A phenylalanine on a loop, set among arginines, threonines and other aromatic rings, marks the site studied here on the bacterial endolytic peptidoglycan transglycosylase RlpA. All structures and binding outcomes that follow are computed predictions, and none comes from an assay.

The target sequence is: MRYWALAGLIVLATSSAQASQTVGATWYGNELRGHRTANGEVFNPDGHTAAHRSLPFGTCLLVGNPNTGKSVKVRVNDRGPFTKGLTLDLSHGAARAIGMRSTQNVTMKKC

The starting minibinder, 77 residues forming three helices, is: MEELRRILREAFAENKEEFLEMARERGVEITEEEMRELLEEELEKIKEWRKENPDSGFGNPGAANAAMMALRRLVRQ

Folding the sequences together gives this model.
Amino acid sequence: MRYWALAGLIVLATSSAQASQTVGATWYGNELRGHRTANGEVFNPDGHTAAHRSLPFGTCLLVGNPNTGKSVKVRVNDRGPFTKGLTLDLSHGAARAIGMRSTQNVTMKKC
Amino acid sequence: MEELRRILREAFAENKEEFLEMARERGVEITEEEMRELLEEELEKIKEWRKENPDSGFGNPGAANAAMMALRRLVRQ
């Protein structure tokens, strides 16, 4: 079960750290270089960015690959993925940084 | 191949209403069939790109998703 603590009141913002989630992830690369992402940026597949269906643009995520133990920070600048079972779509540069070779589960949490 | 098209059909079926609503909000007049035609065009571009870039590591779920993301960009115009 995914637990995301939403602050009920501004005064009661009780946690600055979020629990890590395990989500399905894939990546996209040069096939979309030069297209604009959903936030209007020109996509650079060598950067460290990600697509998410609903997180605000600019959200910083710490993404971990449990198979390699490596992590990377990405900035949400796009919408998607649109394939069943996937939550996160990494730029190819981010996927390479964590040794992610194919669609797999990753951990994610806000930085 | 056939698996890629199956995955793409599932992704389109799951998301087509959201894409139609997005197009409506942007004042883009587009039918479901027109979206399907654009999606096929984007898929063909990605298939050609994969042939030219065999080291990409791009699998069928990733390719189907890339076509869907390209379609979303087009209906956002």
């Amino acid at each position: 079960m995914r637990y995301w603590a939403l602050a009920g009141l501004i005064v009661l913002a009780t946690s600055s750290a979020q629990a890590s989630q395990t989500v399905g992830a894939t990546w996209y690369g040069n096939e979309l270089r030069g297209h604009r992402t959903a936030n209007g940026e020109v996509f650079n597949p060598d950067g460290h960015t990600a697509a998410h269906r609903s997180l605000p643009f600019g959200t910083c995520l710490l993404v971990g690959n449990p198979n390699t133990g490596k992590s990377v920070k990405v900035r949400v600048n796009d919408r998607g993925p649109f394939t069943k079972g996937l939550t996160l779509d990494l730029s190819h540069g981010a996927a390479r940084a964590i040794g992610m070779r194919s669609t797999q589960n990753v951990t994610m949490k806000k930085c | 191949m056939e698996e890629l098209r199956r995955i793409l059909r599932e992704a389109f079926a799951e998301n087509k209403e959201e894409f139609l609503e997005m197009a409506r909000e942007r004042g883009v007049e587009i039918t479901e069939e027109e979206m399907r035609e654009l999606l096929e065009e984007e898929l063909e571009k990605i298939k050609e790109w994969r042939k030219e870039n065999p080291d990409s590591g791009f699998g069928n779920p990733g390719a189907a998703n890339a076509a869907m993301m390209a379609l979303r960009r087009l209906v956002r115009q």

That phenylalanine, target F82, initially lies against binder N15 and F19 of helix 1 and M68, M69 and R72 of helix 3. Each round alters the parent sequence, meaning the best design so far.

Round 1 combines N15I and E18D in helix 1 with N65Q in helix 3. As far as binding the target goes, the combination is predicted to be detrimental, and no reliable pose emerges. In the parent, N15 and E18 make polar contacts with target R53, while N65 hydrogen-bonds to target D89 and the F82 backbone. Isoleucine has no polar group and the other substitutions change side-chain reach, so any could be responsible.

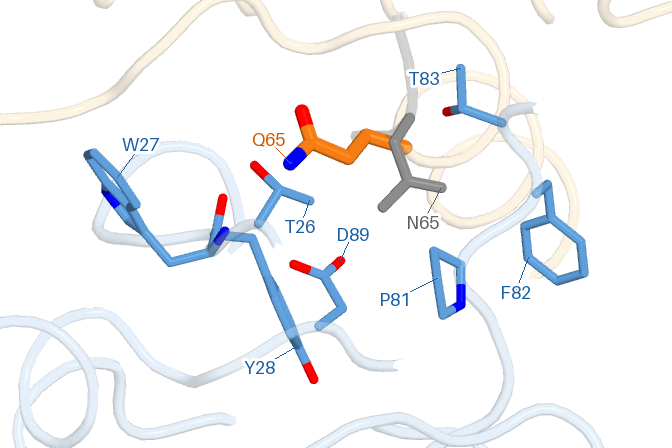
N65Q is laid onto the parent's pose near target P81, F82 and D89, with the old side chain gray, the new one orange and target residues blue. Dashes in these pictures mark polar contacts in a single prediction; the description keeps to bonds found in a majority of the models.

Round 2 introduces N15L, N65T and, in the loop before helix 3, F58M. The variant's predicted engagement with the target fades, and its placement is uncertain. It gives up the amides that bond to the target's F82 backbone and the ring lying against target W27 and E31, losses that cannot be separated here.

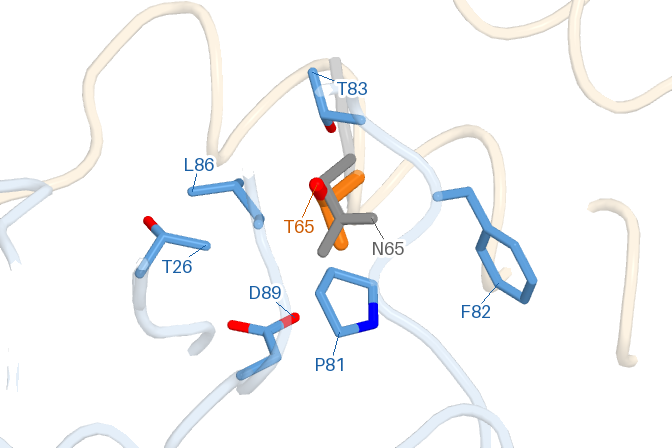
N65T is superimposed on the parent's pose beside target P81, F82 and D89.

In round 3, G62Y in helix 3 is predicted to be unfavorable for binding. The glycine only grazes target T26, and the variant has no dependable pose. A large, rigid ring may fit poorly there.

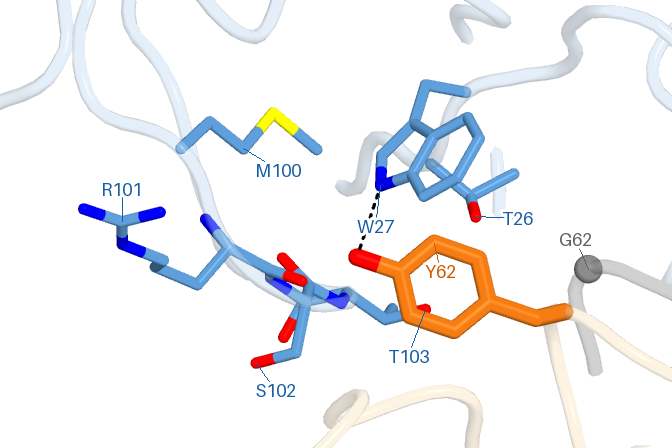
G62Y is shown with target T26, W27 and T103.

Round 4 makes A11S in helix 1, which is neutral as far as predicted binding goes. Alanine rests against target T83, whereas the serine hydrogen-bonds to the target's F82 backbone. The exchange appears even, and the parent sequence is retained.

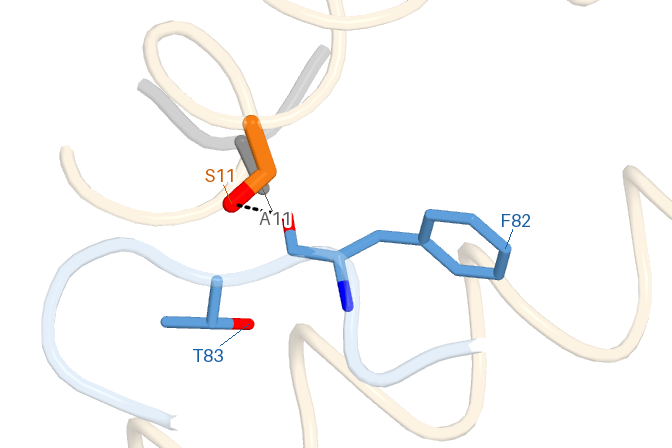
A11S appears beside target F82 and T83.

Round 5 tests N65D alone, and modelled engagement weakens, with no clear pose. Aspartate keeps asparagine's shape but replaces a hydrogen-bond donor with a negative charge. Next to target D89, this plausibly turns an attraction into a repulsion.

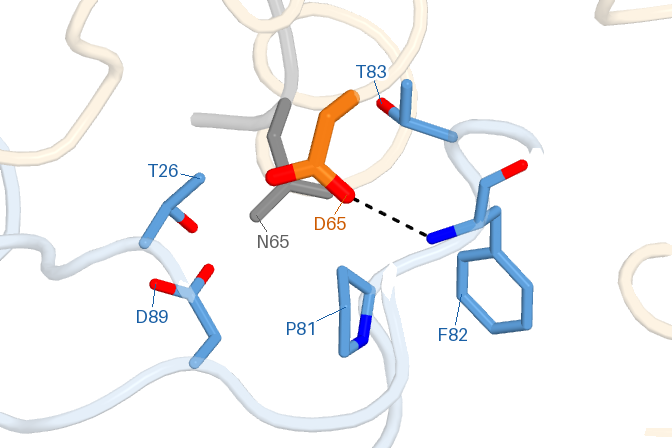
N65D is drawn with target P81, F82 and D89.

Round 6 joins N15W, M69V and R72N, a set computed to be unfavorable for binding. All the original side chains touch target F82, with M69 also reaching target Y28 and R72 target R79. Enlarging one and shortening the others may spoil the enclosure around the ring, though no trustworthy pose confirms this.

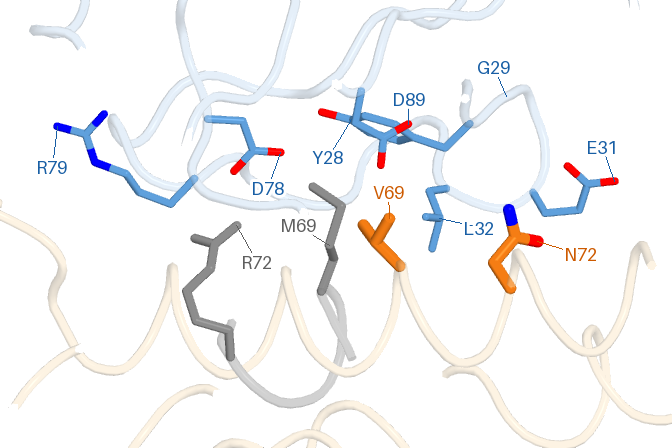
M69V and R72N are shown near target Y28, R79 and D89.

Round 7 substitutes R72Y in helix 3. For binding the target, it is predicted to be strongly beneficial. Tyrosine lies against target R79 and F82 just as arginine does, but probably suits them better, since it removes a positive charge beside another and offers a ring to both a cation and an aromatic neighbor. Binder S56 and R73 also gain contact with target W27 and L32, respectively. This variant becomes the parent sequence.

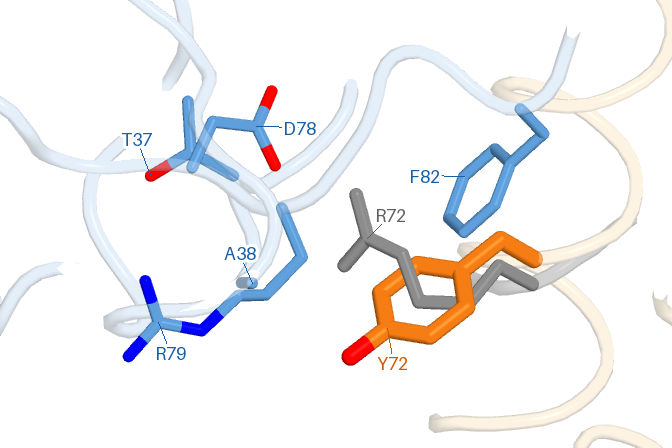
R72Y appears with target D78, R79 and F82.

Round 8 places F58S in the binder loop, and engagement is expected to remain steady. Serine still touches target W27 and trades contact with target E31 for a main-chain hydrogen bond to target T103. That bond may offset other losses, as binder W49 and S56 leave target W27 and binder R73 leaves target L32. The substitution is not kept.

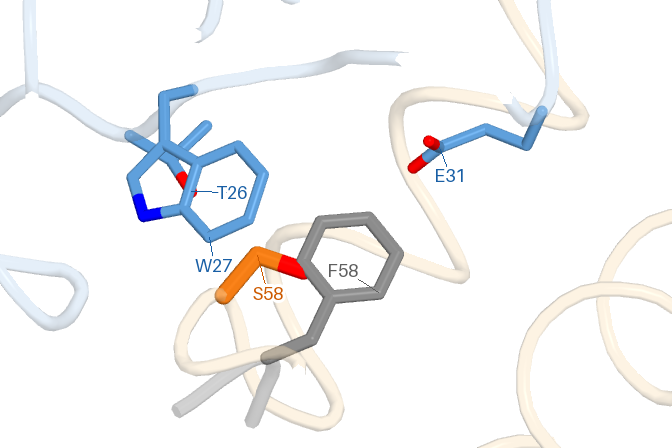
F58S is shown beside target T26, W27 and E31.

In round 9, F19Y, W49T and M68Y, one in each helix, are together predicted to be highly unfavorable for binding. In the parent, F19 and M68 sit against target F82, and W49 against target W27. The tyrosines may crowd the former while threonine falls short of the latter, but the variant cannot be placed reliably.

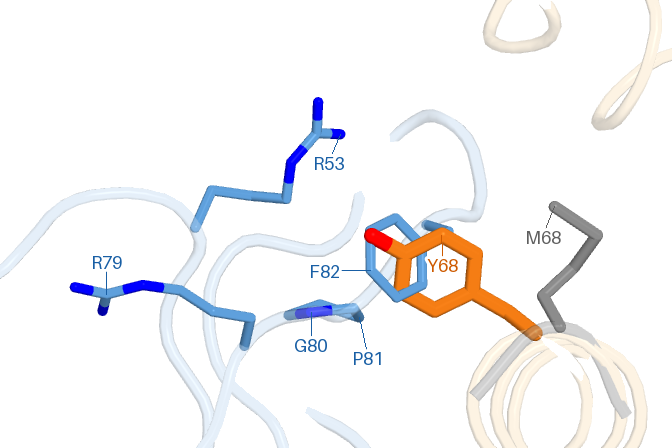
M68Y is laid onto the parent's pose near target R53, R79 and F82.

Round 10 tries F58I, which is neutral where computed binding is concerned and is not adopted. The ring's contacts with target W27 and E31 give way to a main-chain hydrogen bond to target T103, and binder R73 loses target H35. As with serine, the ring seems dispensable.

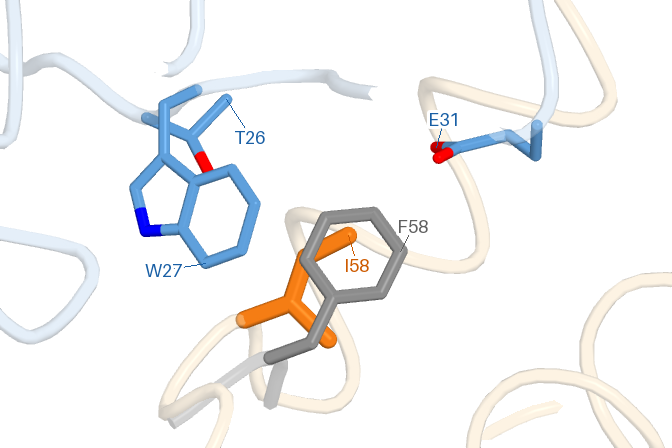
F58I is drawn with target T26, W27 and E31.

Round 11 alters helix 3 with G62N, M69E and Y72F. Predicted engagement fades sharply, leaving no credible pose. Binder M69 lies among target Y28, F82 and D89, a partly nonpolar, partly acidic setting likely to disfavor glutamate. The added amide at 62 and the missing hydroxyl at 72 may also contribute.

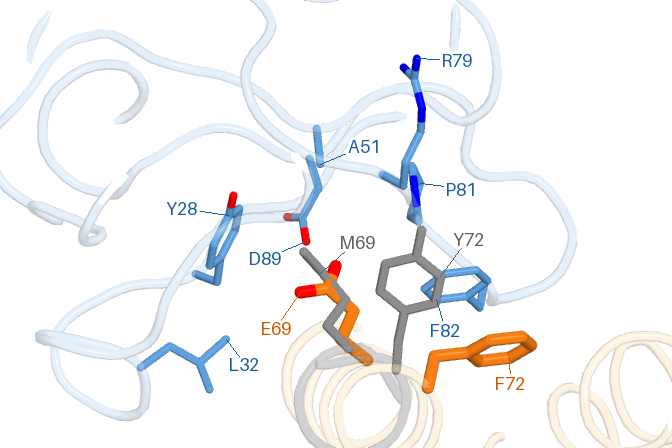
M69E and Y72F appear among target Y28, R79, F82 and D89.

Round 12 brings together W49Y, F58Y and N65H, modelled as very unfavorable for binding. Both original aromatics touch target W27, while N65 fits against target P81 and T83 and bonds to target F82 and D89. Histidine may not reproduce the amide's geometry, although without a settled pose the cause stays open.

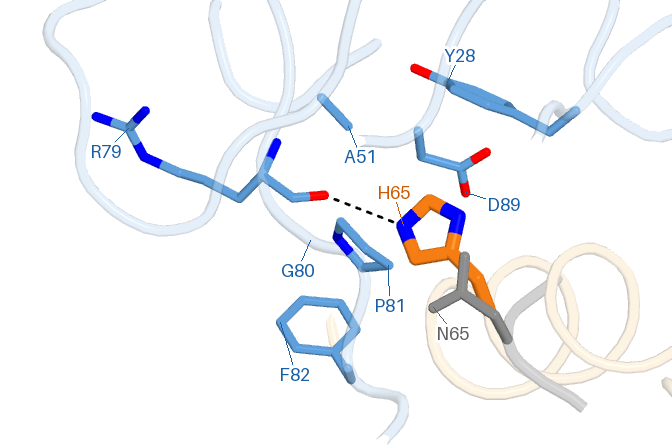
N65H is shown with target P81, F82 and D89.

Round 13 introduces G59D in the loop and G62Q and V75I in helix 3. As far as binding goes, they are predicted to be greatly beneficial. Where glycine has no lasting contact, D59 hydrogen-bonds to the side chain and backbone of target T103. Q62 lies along target T26 and W27 and bonds to the latter's backbone, suggesting that a flexible amide fits where tyrosine does not. I75, like valine, makes no stable target contact.

Binder N65 also gains a main-chain bond to target T83, while binder A11 loses that residue and binder W49 and S56 lose target W27. The contacts point to D59 and Q62, but this round isolates neither. All three substitutions enter the parent sequence.

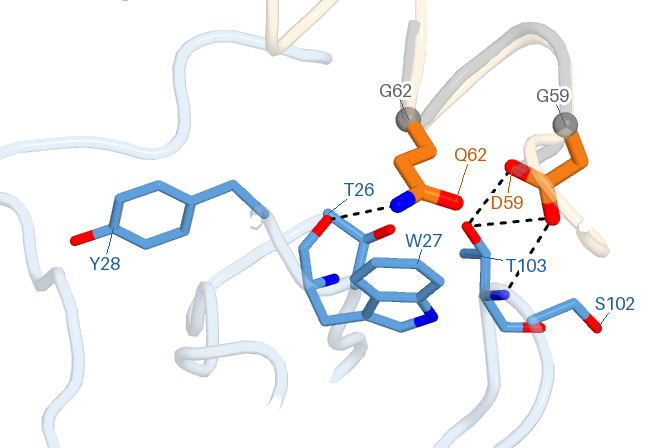
G62Q and G59D are drawn with target T26, W27 and T103.

Round 14 makes P61A early in helix 3, and expected engagement declines. Proline only brushes target T83, L86 and T103, and alanine is similarly peripheral. Binder A11 and F58 regain target T83 and E31, respectively, yet binder N65 loses its main-chain bond to T83. Proline's rigidity may help position the helix.

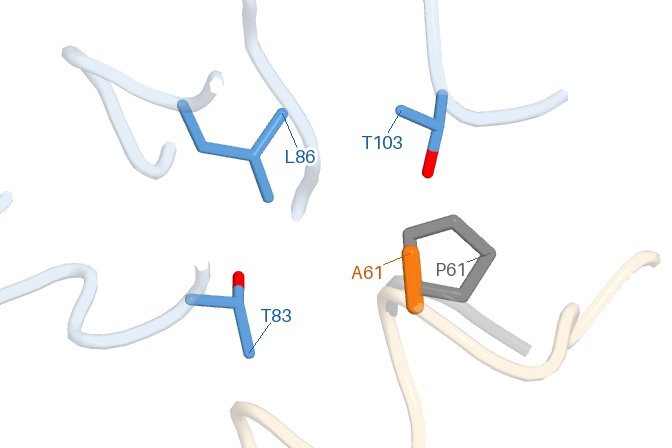
P61A appears near target T83, L86 and T103.

In round 15, L38F in helix 2, F58I in the loop and R76L in helix 3 are predicted to be jointly neutral for binding. Position 38 remains without lasting contact, while I58 meets target W27 and L76 meets target A38, where the parent's residues contribute little. These nonpolar additions bring no evident net gain and are not carried forward.

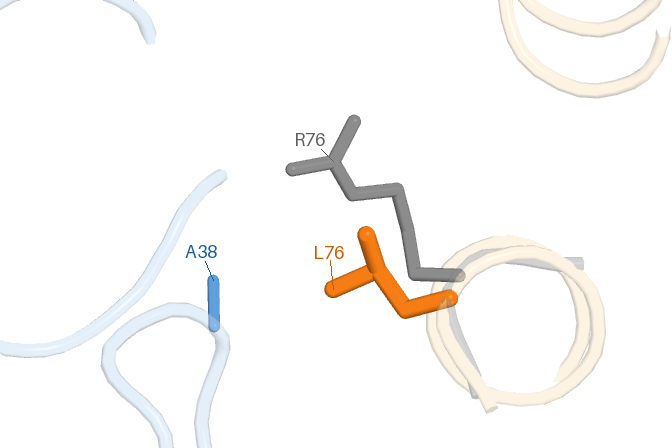
R76L is shown beside target A38.

Round 16 tests D59A alone, and the predicted effect on binding is severely detrimental. The hydrogen bonds to target T103 disappear, as does binder N65's main-chain bond to target T83. New packing by binder F58 and N65 does not compensate, which supports the aspartate as an anchor for the loop.

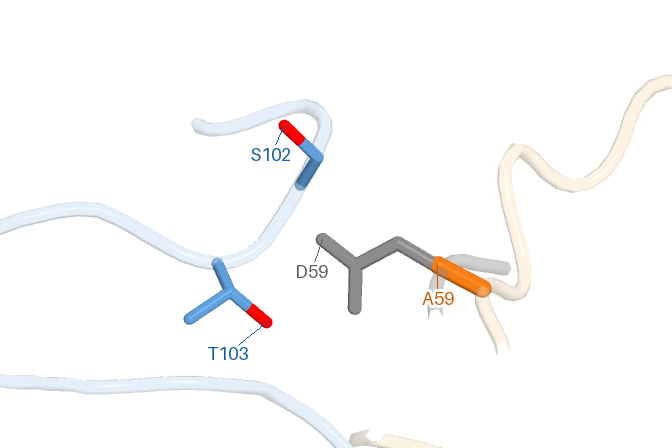
D59A is drawn with target S102 and T103.

Round 17 puts Q77Y at the binder's C-terminus, and the variant's modelled engagement fades. Glutamine has no persistent contact, whereas tyrosine touches target A38 and hydrogen-bonds to its backbone. These added contacts do not explain the decline.

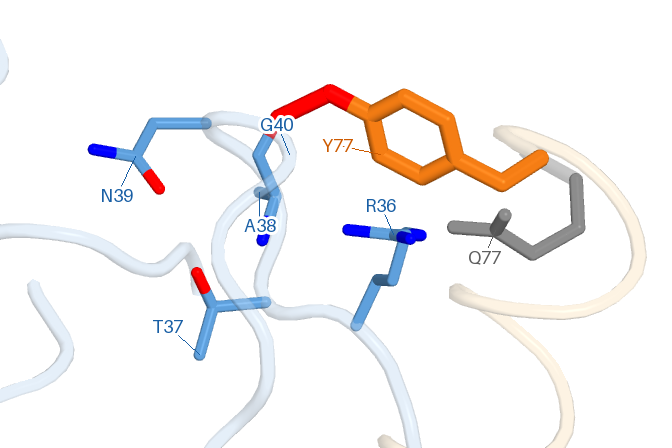
Q77Y appears with target T37, A38 and N39.

Round 18 combines A11K, N65T and A66S, computed to be markedly unfavorable for binding. The binder adopts a different pose. Position 65 abandons target P81, F82, T83 and D89 for target H35, which K11 also skims, and S66 grazes target R79 and F82 instead of E31. Losing the asparagine's bonds is a plausible cause, consistent with N65D, but is not isolated.

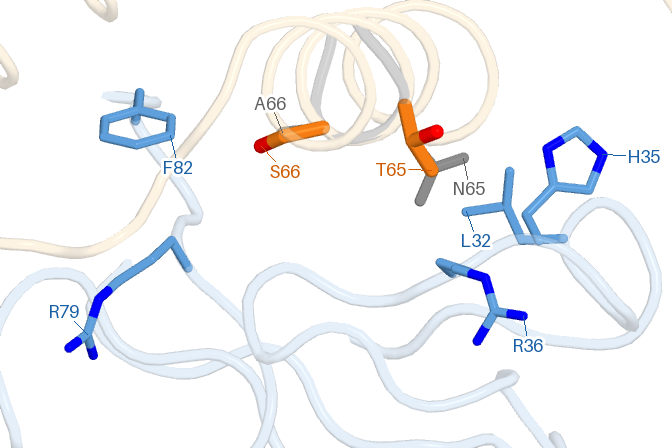
N65T and A66S are shown near target H35, R79 and F82, with the old binder laid onto the new pose.

Round 19 makes A11H, G57Y and Y72F, which in terms of predicted binding are strongly detrimental. Formerly marginal positions gain contacts, with H11 bonding to target T83 and loop residue Y57 lying against target W27 and R101. F72 keeps target R79 and F82, and binder E18 and M22 add packing. However, binder N15 loses its hydrogen bond to target R53, and D59 its bonds to target T103, which probably outweighs the gains.

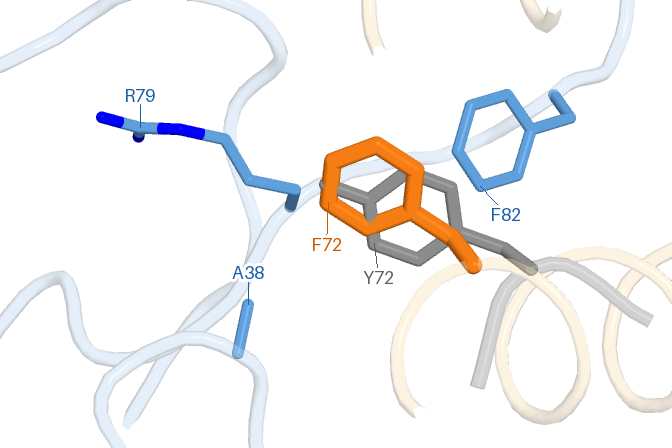
Y72F is drawn with target A38, R79 and F82.

The best design overall is that of round 13, which carries G59D, G62Q, R72Y and V75I and is predicted to bind far better than the start. Its sequence is: MEELRRILREAFAENKEEFLEMARERGVEITEEEMRELLEEELEKIKEWRKENPDSGFDNPQAANAAMMALYRLIRQ

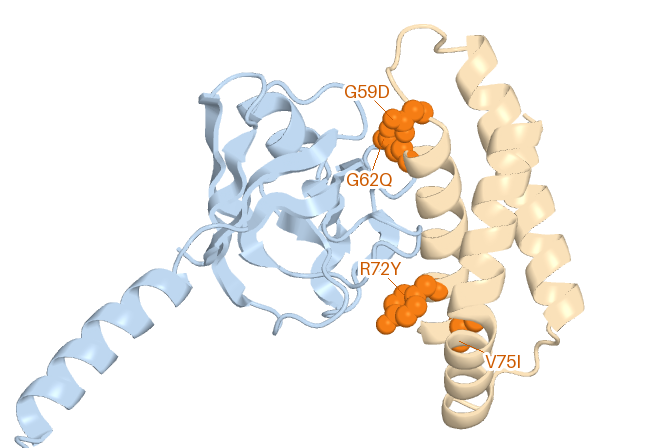
The whole final complex shows the target in pale blue, the binder in pale orange and side chains that differ from the start as orange spheres.

The predictions favor a binder that encloses target F82 with nonpolar side chains at 19, 68 and 69 and places tyrosine rather than arginine at 72, beside target R79. Around this core they favor well-matched polar groups: N65 for target D89 and the F82 backbone, D59 for target T103 and, less separately tested, N15 for target R53 and Q62 for the target's W27 backbone. Binder E18 pairs with target R53, E10 and E14 pair with target K84, and proline is preferred to alanine at 61. Position 58 tolerates serine or isoleucine. The predictions argue against an acid at 65, tyrosine at 62 or 77, and extra packing gained at the expense of the anchoring hydrogen bonds.